Nanobody variants against a BrnT family toxin from Planktothricoides

The starting design is a 114-residue nanobody (VHH), modelled with all three of its CDR loops against the toxin. Nothing here was measured: the structures and the effects on binding are computational predictions.

Target sequence: MQLRFEWHEEKAENNLKKHGISFEEAKTVFNDPLSITIADSQHSDNEDRYIDIGRSSQGQLLVVVYTERQANIRIISCRKATKTERKIYEQS

Starting nanobody: QVQLQESGGGLVQAGGSLRLSCAASGSLFSFHRMGWYRQAPGKQREFVAISKRWQIFYAGSVKGRFTISRDNAKNTVYLQMNSLEPEDTAVYYCNVNLGIDNYWGQGTQVTVSA

In silico complex, binder last:
Amino acid sequence: MQLRFEWHEEKAENNLKKHGISFEEAKTVFNDPLSITIADSQHSDNEDRYIDIGRSSQGQLLVVVYTERQANIRIISCRKATKTERKIYEQS
Amino acid sequence: QVQLQESGGGLVQAGGSLRLSCAASGSLFSFHRMGWYRQAPGKQREFVAISKRWQIFYAGSVKGRFTISRDNAKNTVYLQMNSLEPEDTAVYYCNVNLGIDNYWGQGTQVTVSA
């Protein structure tokens, strides 16, 4: 089964301006076998929301916020991991 | 707290097959990372196979010979090891990652004789 990715283009543009990370790069985090997935219970009203910490294809450690439905991934935001999040990833 | 129970290790001749099992005491979801690592004497622990969501990853040295599978209803991950080689001799560890929490099994010895 292949993952399918979607996003709102305006959100992708805003994320690139604010954080310097494209959603095209963000989706490559899903190829990191060592990525950490955390369910976000604070946003459980309509769709399951998750946070992944993982390495992109460019080698950056990113935090990707997304929703998931039937292997369809909607990327909401992405930024670089903080030092604390990097320690969590490296200790996992 | 999750406890992991491994089984299926043993001694086998080169070319043979073994199937490892790892049962977890807690509920597991598709987004939880489950996998197998191994450590040979004098070497660092290395990943063998990882199952996370719809994605499966293999170390290059085992691709095509080993198959990971999971049964989420039984909270169990399996490793089918075919065409075993002496270089596969190691202690095999089950690993489950529940976000920031990471759990390891006790290890099961696999020995492949020439």

Residues are numbered sequentially along each chain, not by an antibody scheme. In CDR1, F31 lies against target T37, A39 and Y50, and R33 hydrogen-bonds to the backbone of target L34. In CDR2, I50 and F57 rest on target P33, with F57 also reaching target N31. The nanobody's K52, R53 and Q55 supply polar contacts, while its W54 lies among target M1, L3, E68, A71 and I73. In CDR3, I100 meets target I88 and N102 meets target S92.

Every swap is in the nanobody. Each mutant is built on and compared with the reference, the best design up to that point.

Mutant 1. N97→Q is expected to enhance affinity. This CDR3 asparagine only grazes target I36 and S92, whereas glutamine, one methylene longer, settles against I36 on a target strand. The added reach probably helps, although other contacts change too. R53 gains a hydrogen bond to target Y50 and I100 reaches target I38, while F31 leaves target Y50 and K52 loses hydrogen bonds to target T37 and the S35 backbone. This mutant becomes the reference.

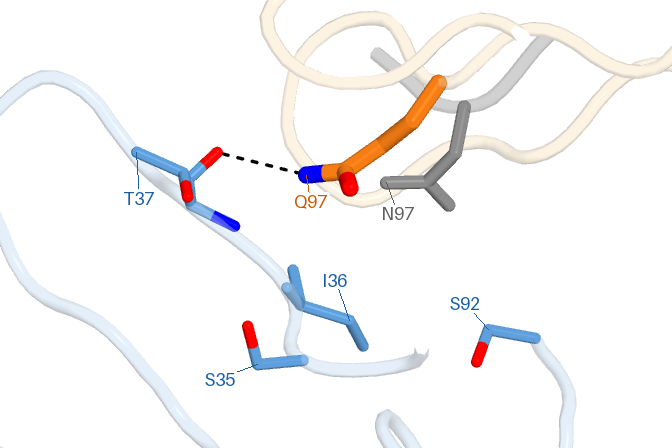
N97→Q with the old side chain in gray, the new one in orange, and target S35, I36, T37 and S92 in blue. The close-ups each come from a single predicted structure, whose polar contacts are dashed; the text goes by what most predictions agree on, which may be fewer bonds.

Mutant 2. With F57→Y, the nanobody is predicted to bind more weakly. The CDR2 phenylalanine covers target N31 and P33, but tyrosine keeps only P33. Nearby, W54 loses its hydrogen bond to target E68 and its contact with target Q70 and A71. The added hydroxyl may keep the ring from seating in the same way. F57 stays.

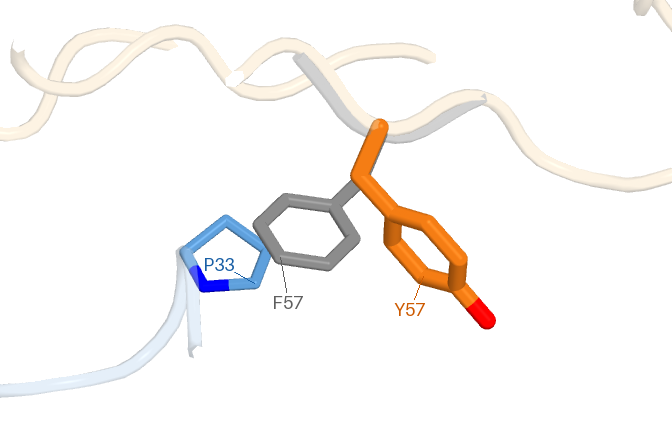
F57→Y beside target P33, with the old binder laid onto the new pose.

Mutant 3. H32→F is predicted to leave binding about the same. The CDR1 histidine lies against target T37 and Y50, and phenylalanine makes no lasting contact. R53 comes to rest on target Y50, which may offset the loss. The reference is unchanged.

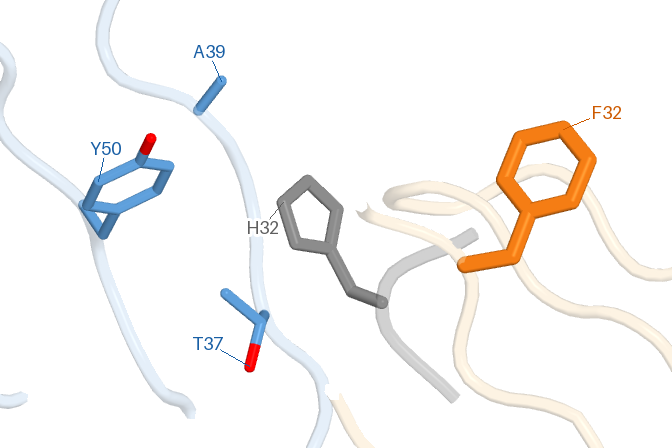
H32→F with target T37, A39 and Y50.

Mutant 4. I100→Y + N102→A is predicted to boost binding. In CDR3, tyrosine takes over isoleucine's contacts with target I38 and I88, while alanine only brushes the target S92 that asparagine lay against. A broad ring could cover the two target isoleucines more fully, but neither swap is tested alone, so the gain belongs to the pair. Both enter the reference.

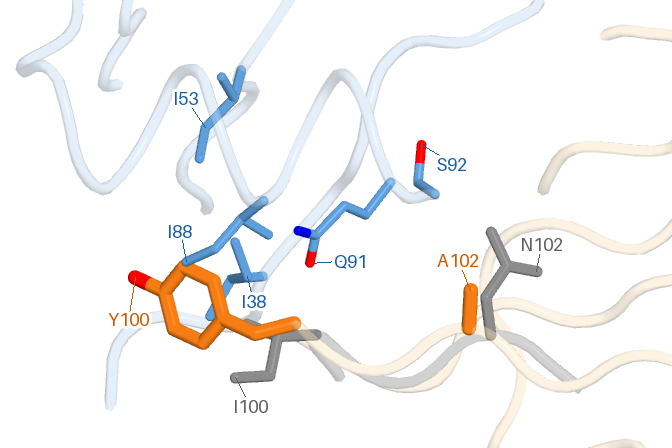
I100→Y + N102→A with target I38, I53, I88, Q91 and S92.

Mutant 5. R53→Y + Y100→S is expected to reduce affinity sharply. In the reference, R53 forms a salt bridge with target E68 and a hydrogen bond with target Y50, and Y100 covers target I38 and I88. The mutant has no reliable pose from which to read new contacts. Losing a positive charge in CDR2 and a large hydrophobic surface in CDR3 could each contribute. Neither swap is kept.

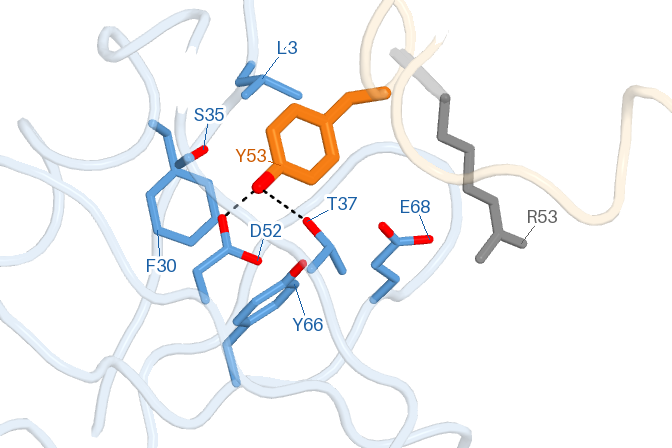
R53→Y with target residues including T37, D52, Y66 and E68.

Mutant 6. For Q55→Y + G99→F, the prediction is much weaker binding. Q55 in CDR2 lies on target L3 and hydrogen-bonds to the backbone of target F30, while G99 in CDR3 skims target I36, T37 and I38. The mutant cannot be placed with confidence. Tyrosine may forfeit the backbone bond, and phenylalanine may crowd the target strand, but their effects cannot be separated. The reference stands.

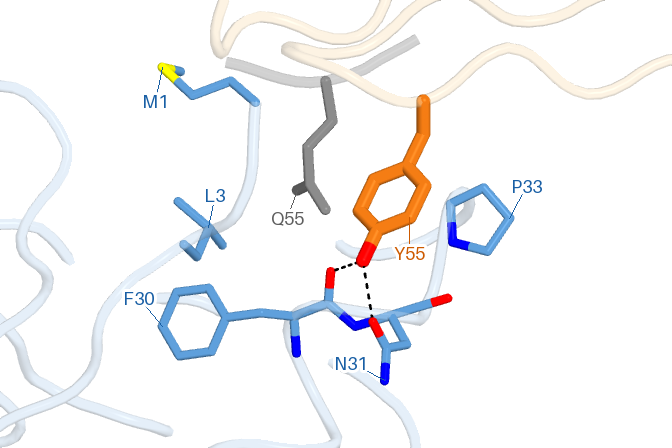
Q55→Y with target M1, L3, F30, N31 and P33.

Mutant 7. F57→Y + Y100→F is predicted to diminish binding greatly. The pair adds a hydroxyl to the ring over target N31 and P33 and removes one from the ring over target I38 and I88. No dependable pose emerges. F57→Y alone was unfavorable on an earlier reference, but the part played by Y100→F is uncertain. Both swaps are dropped.

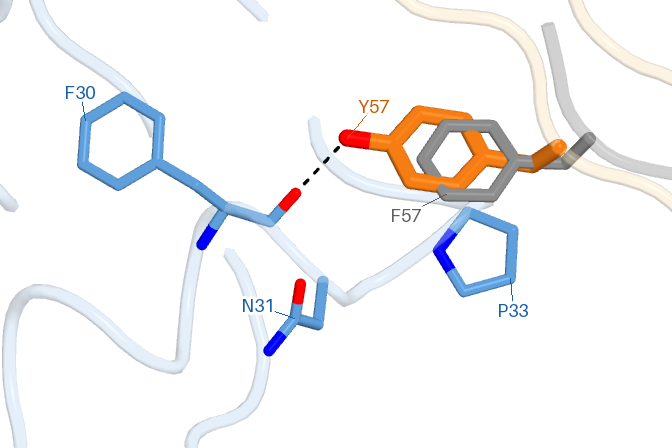
F57→Y with target F30, N31 and P33.

Mutant 8. F57→I is expected to reduce affinity. Isoleucine still touches target P33 but misses N31, and the pose shifts. The nanobody's F47 and I50 come off target P33 and H32 leaves target T37, while F31 picks up target T37 and Y50 and R33 reaches target S92. Hydrophobicity alone seems insufficient here, perhaps because a branched chain cannot lie on proline as a flat ring does. F57 is retained.

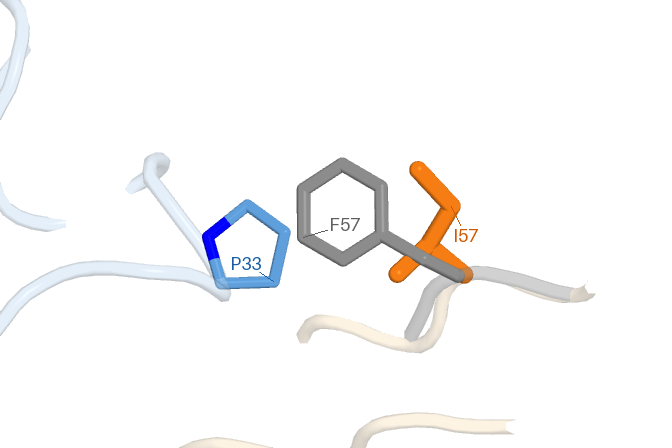
F57→I beside target P33, with the old binder laid onto the new pose.

Mutant 9. The F57→Y + Y100→D mutant is predicted to bind far more weakly. The original rings lie on target N31 and P33 and on target I38 and I88, respectively, and the model finds no convincing placement for the mutant. Aspartate would bring a charge to a nonpolar patch, which plausibly adds to the cost of F57→Y. The pair is set aside.

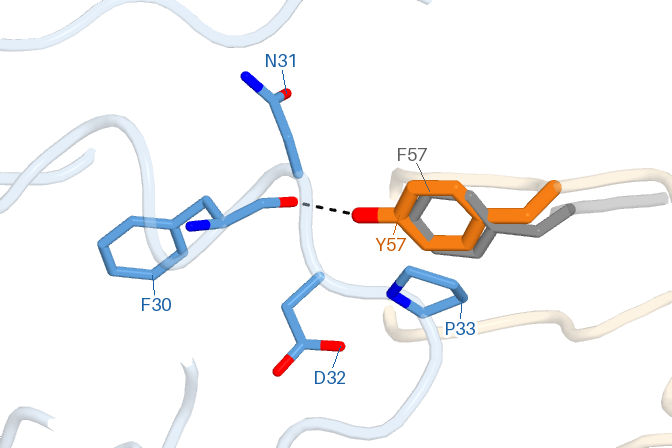
F57→Y with target F30, N31, D32 and P33.

Mutant 10. F57→T is predicted to diminish binding severely. Threonine keeps target P33 but loses N31. Elsewhere, F47 leaves target P33, H32 leaves target T37, and R53 loses its hydrogen bond to target Y50. F31 gains contact with target Y50, and K52 gains a hydrogen bond to target T37 and a salt bridge with target D52. These apparently cannot make up for a small, polar replacement of the ring. The reference keeps F57.

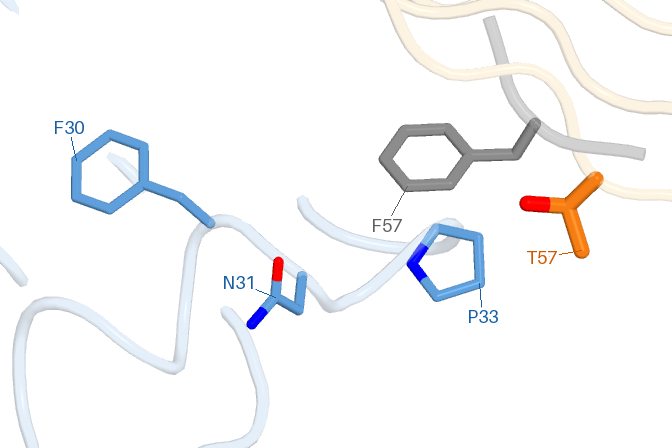
F57→T with target F30, N31 and P33.

Mutant 11. With F29→S + W54→Y, the nanobody is predicted to bind more tightly. Position 29 in CDR1 has no steady contact with the target before or after. In CDR2, tyrosine preserves tryptophan's contacts with target M1, L3, E68 and A71, including the hydrogen bond to E68. It also lies against target Q70 and hydrogen-bonds to its backbone, and K52 gains contact with target P33. This comparison alone cannot show which swap matters. Both are carried into the reference.

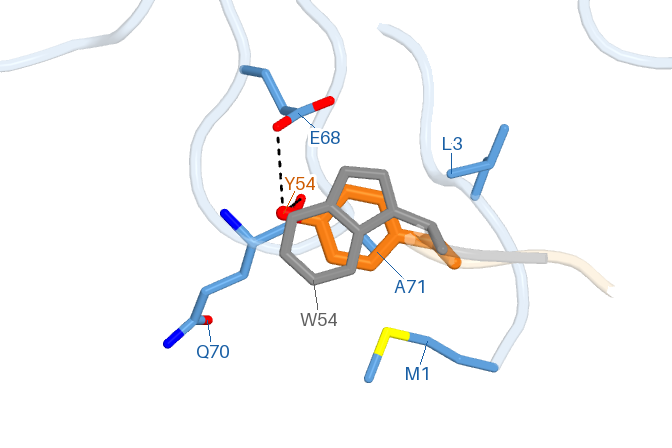
W54→Y with target M1, L3, E68, Q70 and A71.

Mutant 12. A large drop in affinity is expected from Y54→G + F57→M. Glycine gives up all of tyrosine's hold on target M1, L3, E68, Q70 and A71, and methionine keeps target P33 without N31. R53 finds new partners in target F30, T37 and D52, while H32 loses target Y50 and K52 loses its bond to the target D32 backbone. Removing both CDR2 rings probably leaves too little buried surface. Neither swap is adopted.

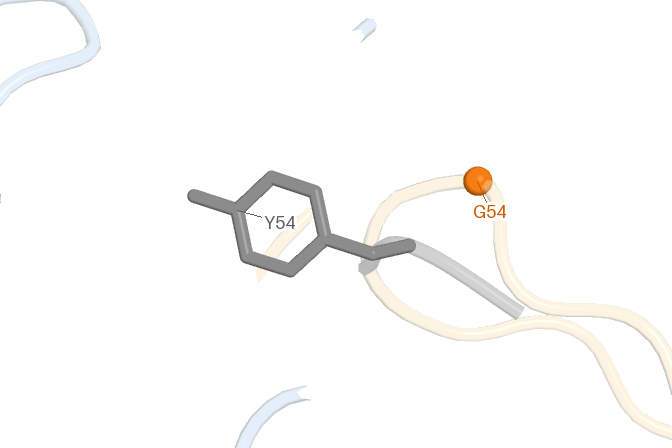
Y54→G, with the old binder laid onto the new pose and no target residue close enough to draw.

Mutant 13. F57→I + Y100→E is predicted to bind much more weakly. It replaces the rings over target N31 and P33 and over target I38 and I88, and its pose is too uncertain to interpret. F57→I was already unfavorable alone, and glutamate is likely a poor partner for the target isoleucines. The reference does not change.

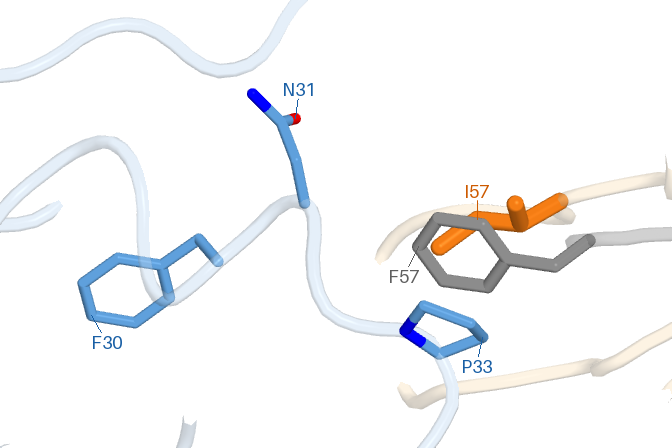
F57→I with target F30, N31 and P33.

Mutant 14. R33→G + R53→S is expected to reduce affinity substantially. Glycine loses the CDR1 arginine's hydrogen bond to the target L34 backbone. Serine hydrogen-bonds to target E68, but the salt bridge and the contacts with target Y50 are gone. Y54 trades target E68 for target F30 and D52, K52 loses the target D32 backbone, and H32 gains a hydrogen bond to target T37. The arginines' reach and charge probably matter, though their separate shares are unknown. Both arginines stay.

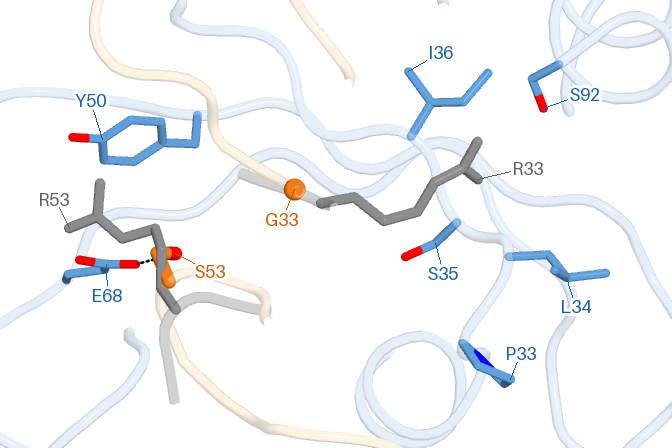
R33→G + R53→S with target residues including L34, S35, Y50 and E68.

Mutant 15. L98→K is expected to have little effect on affinity. Neither side chain at this CDR3 position makes a stable contact with the target, which may be why the charge is tolerated. H32 loses contact with target Y50 at no clear cost. The reference keeps L98.

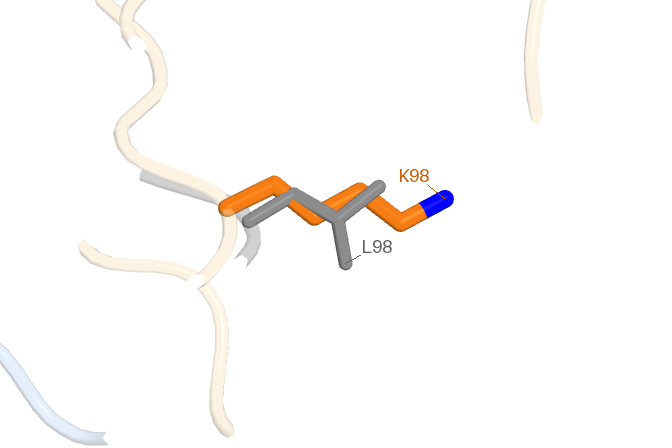
L98→K, with no target residue close enough to draw.

Mutant 16. R33→V + Y100→F is predicted to diminish binding markedly. Valine cannot reproduce the hydrogen bond to the target L34 backbone, while phenylalanine still covers target I38 and I88. H32 comes off target T37 and Y50 and Q97 off target I36, although Y54 gains target Y66. The contacts point toward the loss of R33, but a role for the tyrosine hydroxyl cannot be excluded. The pair is not kept.

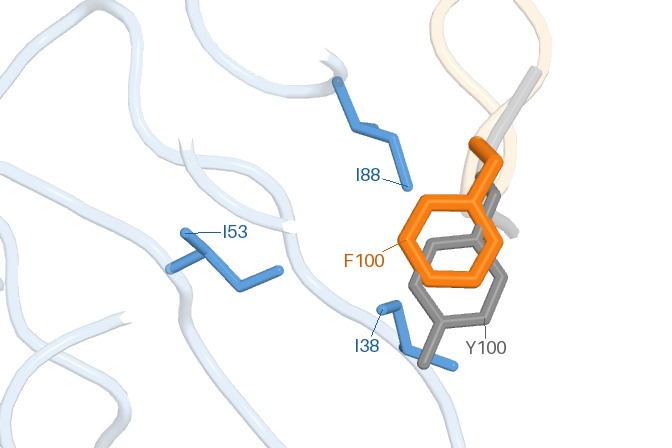
Y100→F with target I38, I53 and I88.

Mutant 17. Much weaker binding is predicted for F57→M + Y100→D. A flexible chain replaces the ring on target N31 and P33, and an acid replaces the ring on target I38 and I88. The resulting pose is unreliable, so lost hydrophobic cover at either site remains only a likely explanation. The reference stays as it is.

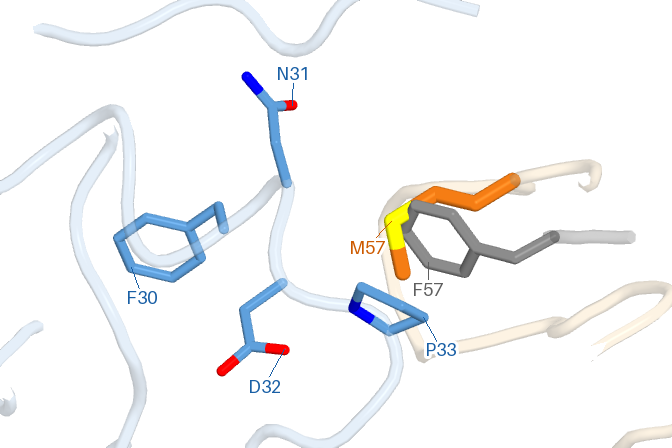
F57→M with target F30, N31, D32 and P33.

Mutant 18. Y54→W is predicted to bind about as tightly as the reference. Tryptophan matches tyrosine's contacts with target M1, L3, E68, Q70 and A71, including the hydrogen bonds to E68 and the Q70 backbone. Either ring thus seems to suit the site. This suggests that the gain in mutant 11 owes more to F29→S, for reasons the contacts do not reveal. Y54 is retained.

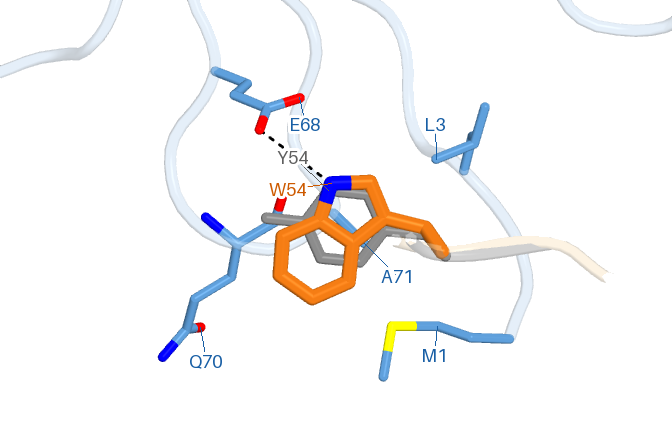
Y54→W with target M1, L3, E68, Q70 and A71.

The best design overall is mutant 11, which carries F29→S + W54→Y + N97→Q + I100→Y + N102→A. It is predicted to bind far more tightly than the starting design, with moderate confidence in the modelled interface.

Final nanobody: QVQLQESGGGLVQAGGSLRLSCAASGSLSSFHRMGWYRQAPGKQREFVAISKRYQIFYAGSVKGRFTISRDNAKNTVYLQMNSLEPEDTAVYYCNVQLGYDAYWGQGTQVTVSA

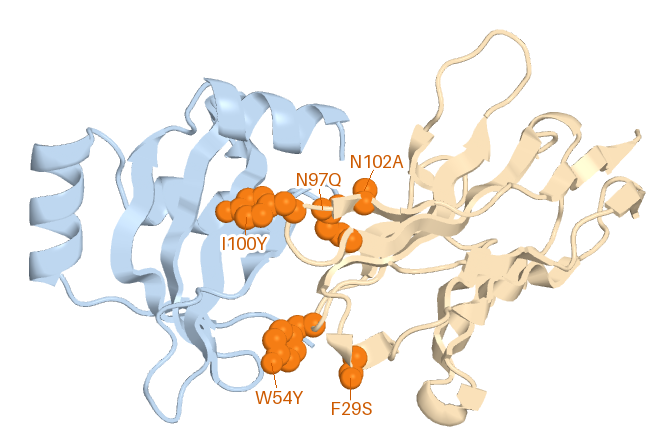
The whole final complex, with the target in pale blue, the binder in pale orange, and side chains that differ from the start as orange spheres.

Against this target, the predictions favor aromatic side chains at three nanobody positions. Position 57 is best as phenylalanine, covering target N31 and P33, with framework F47 and CDR2 I50 also resting on that proline. Position 54 takes tyrosine or tryptophan, between the target's N-terminus and its E68, Q70 and A71. At position 100, tyrosine over target I38 and I88 is favored, on evidence that pairs it with A102.

Around these rings, the predictions favor long polar side chains. Q97 reaches target I36, and R53 pairs with target E68 and Y50. R33, K52 and Q55 hydrogen-bond to the backbone of target L34, D32 and F30, respectively. Support for R33, R53 and Q55 comes from double swaps, and K52 is untested. Serine is favored at position 29 despite making no steady contact, while positions 32 and 98 tolerate the swaps tried.

The clearest thing to avoid is replacing F57, since tyrosine, isoleucine and threonine are each predicted to weaken binding on their own. With less certainty, the predictions also argue against glycine at 54, small polar or acidic residues at 100, removing the arginines at 33 and 53, and adding bulky rings at 55 and 99 together.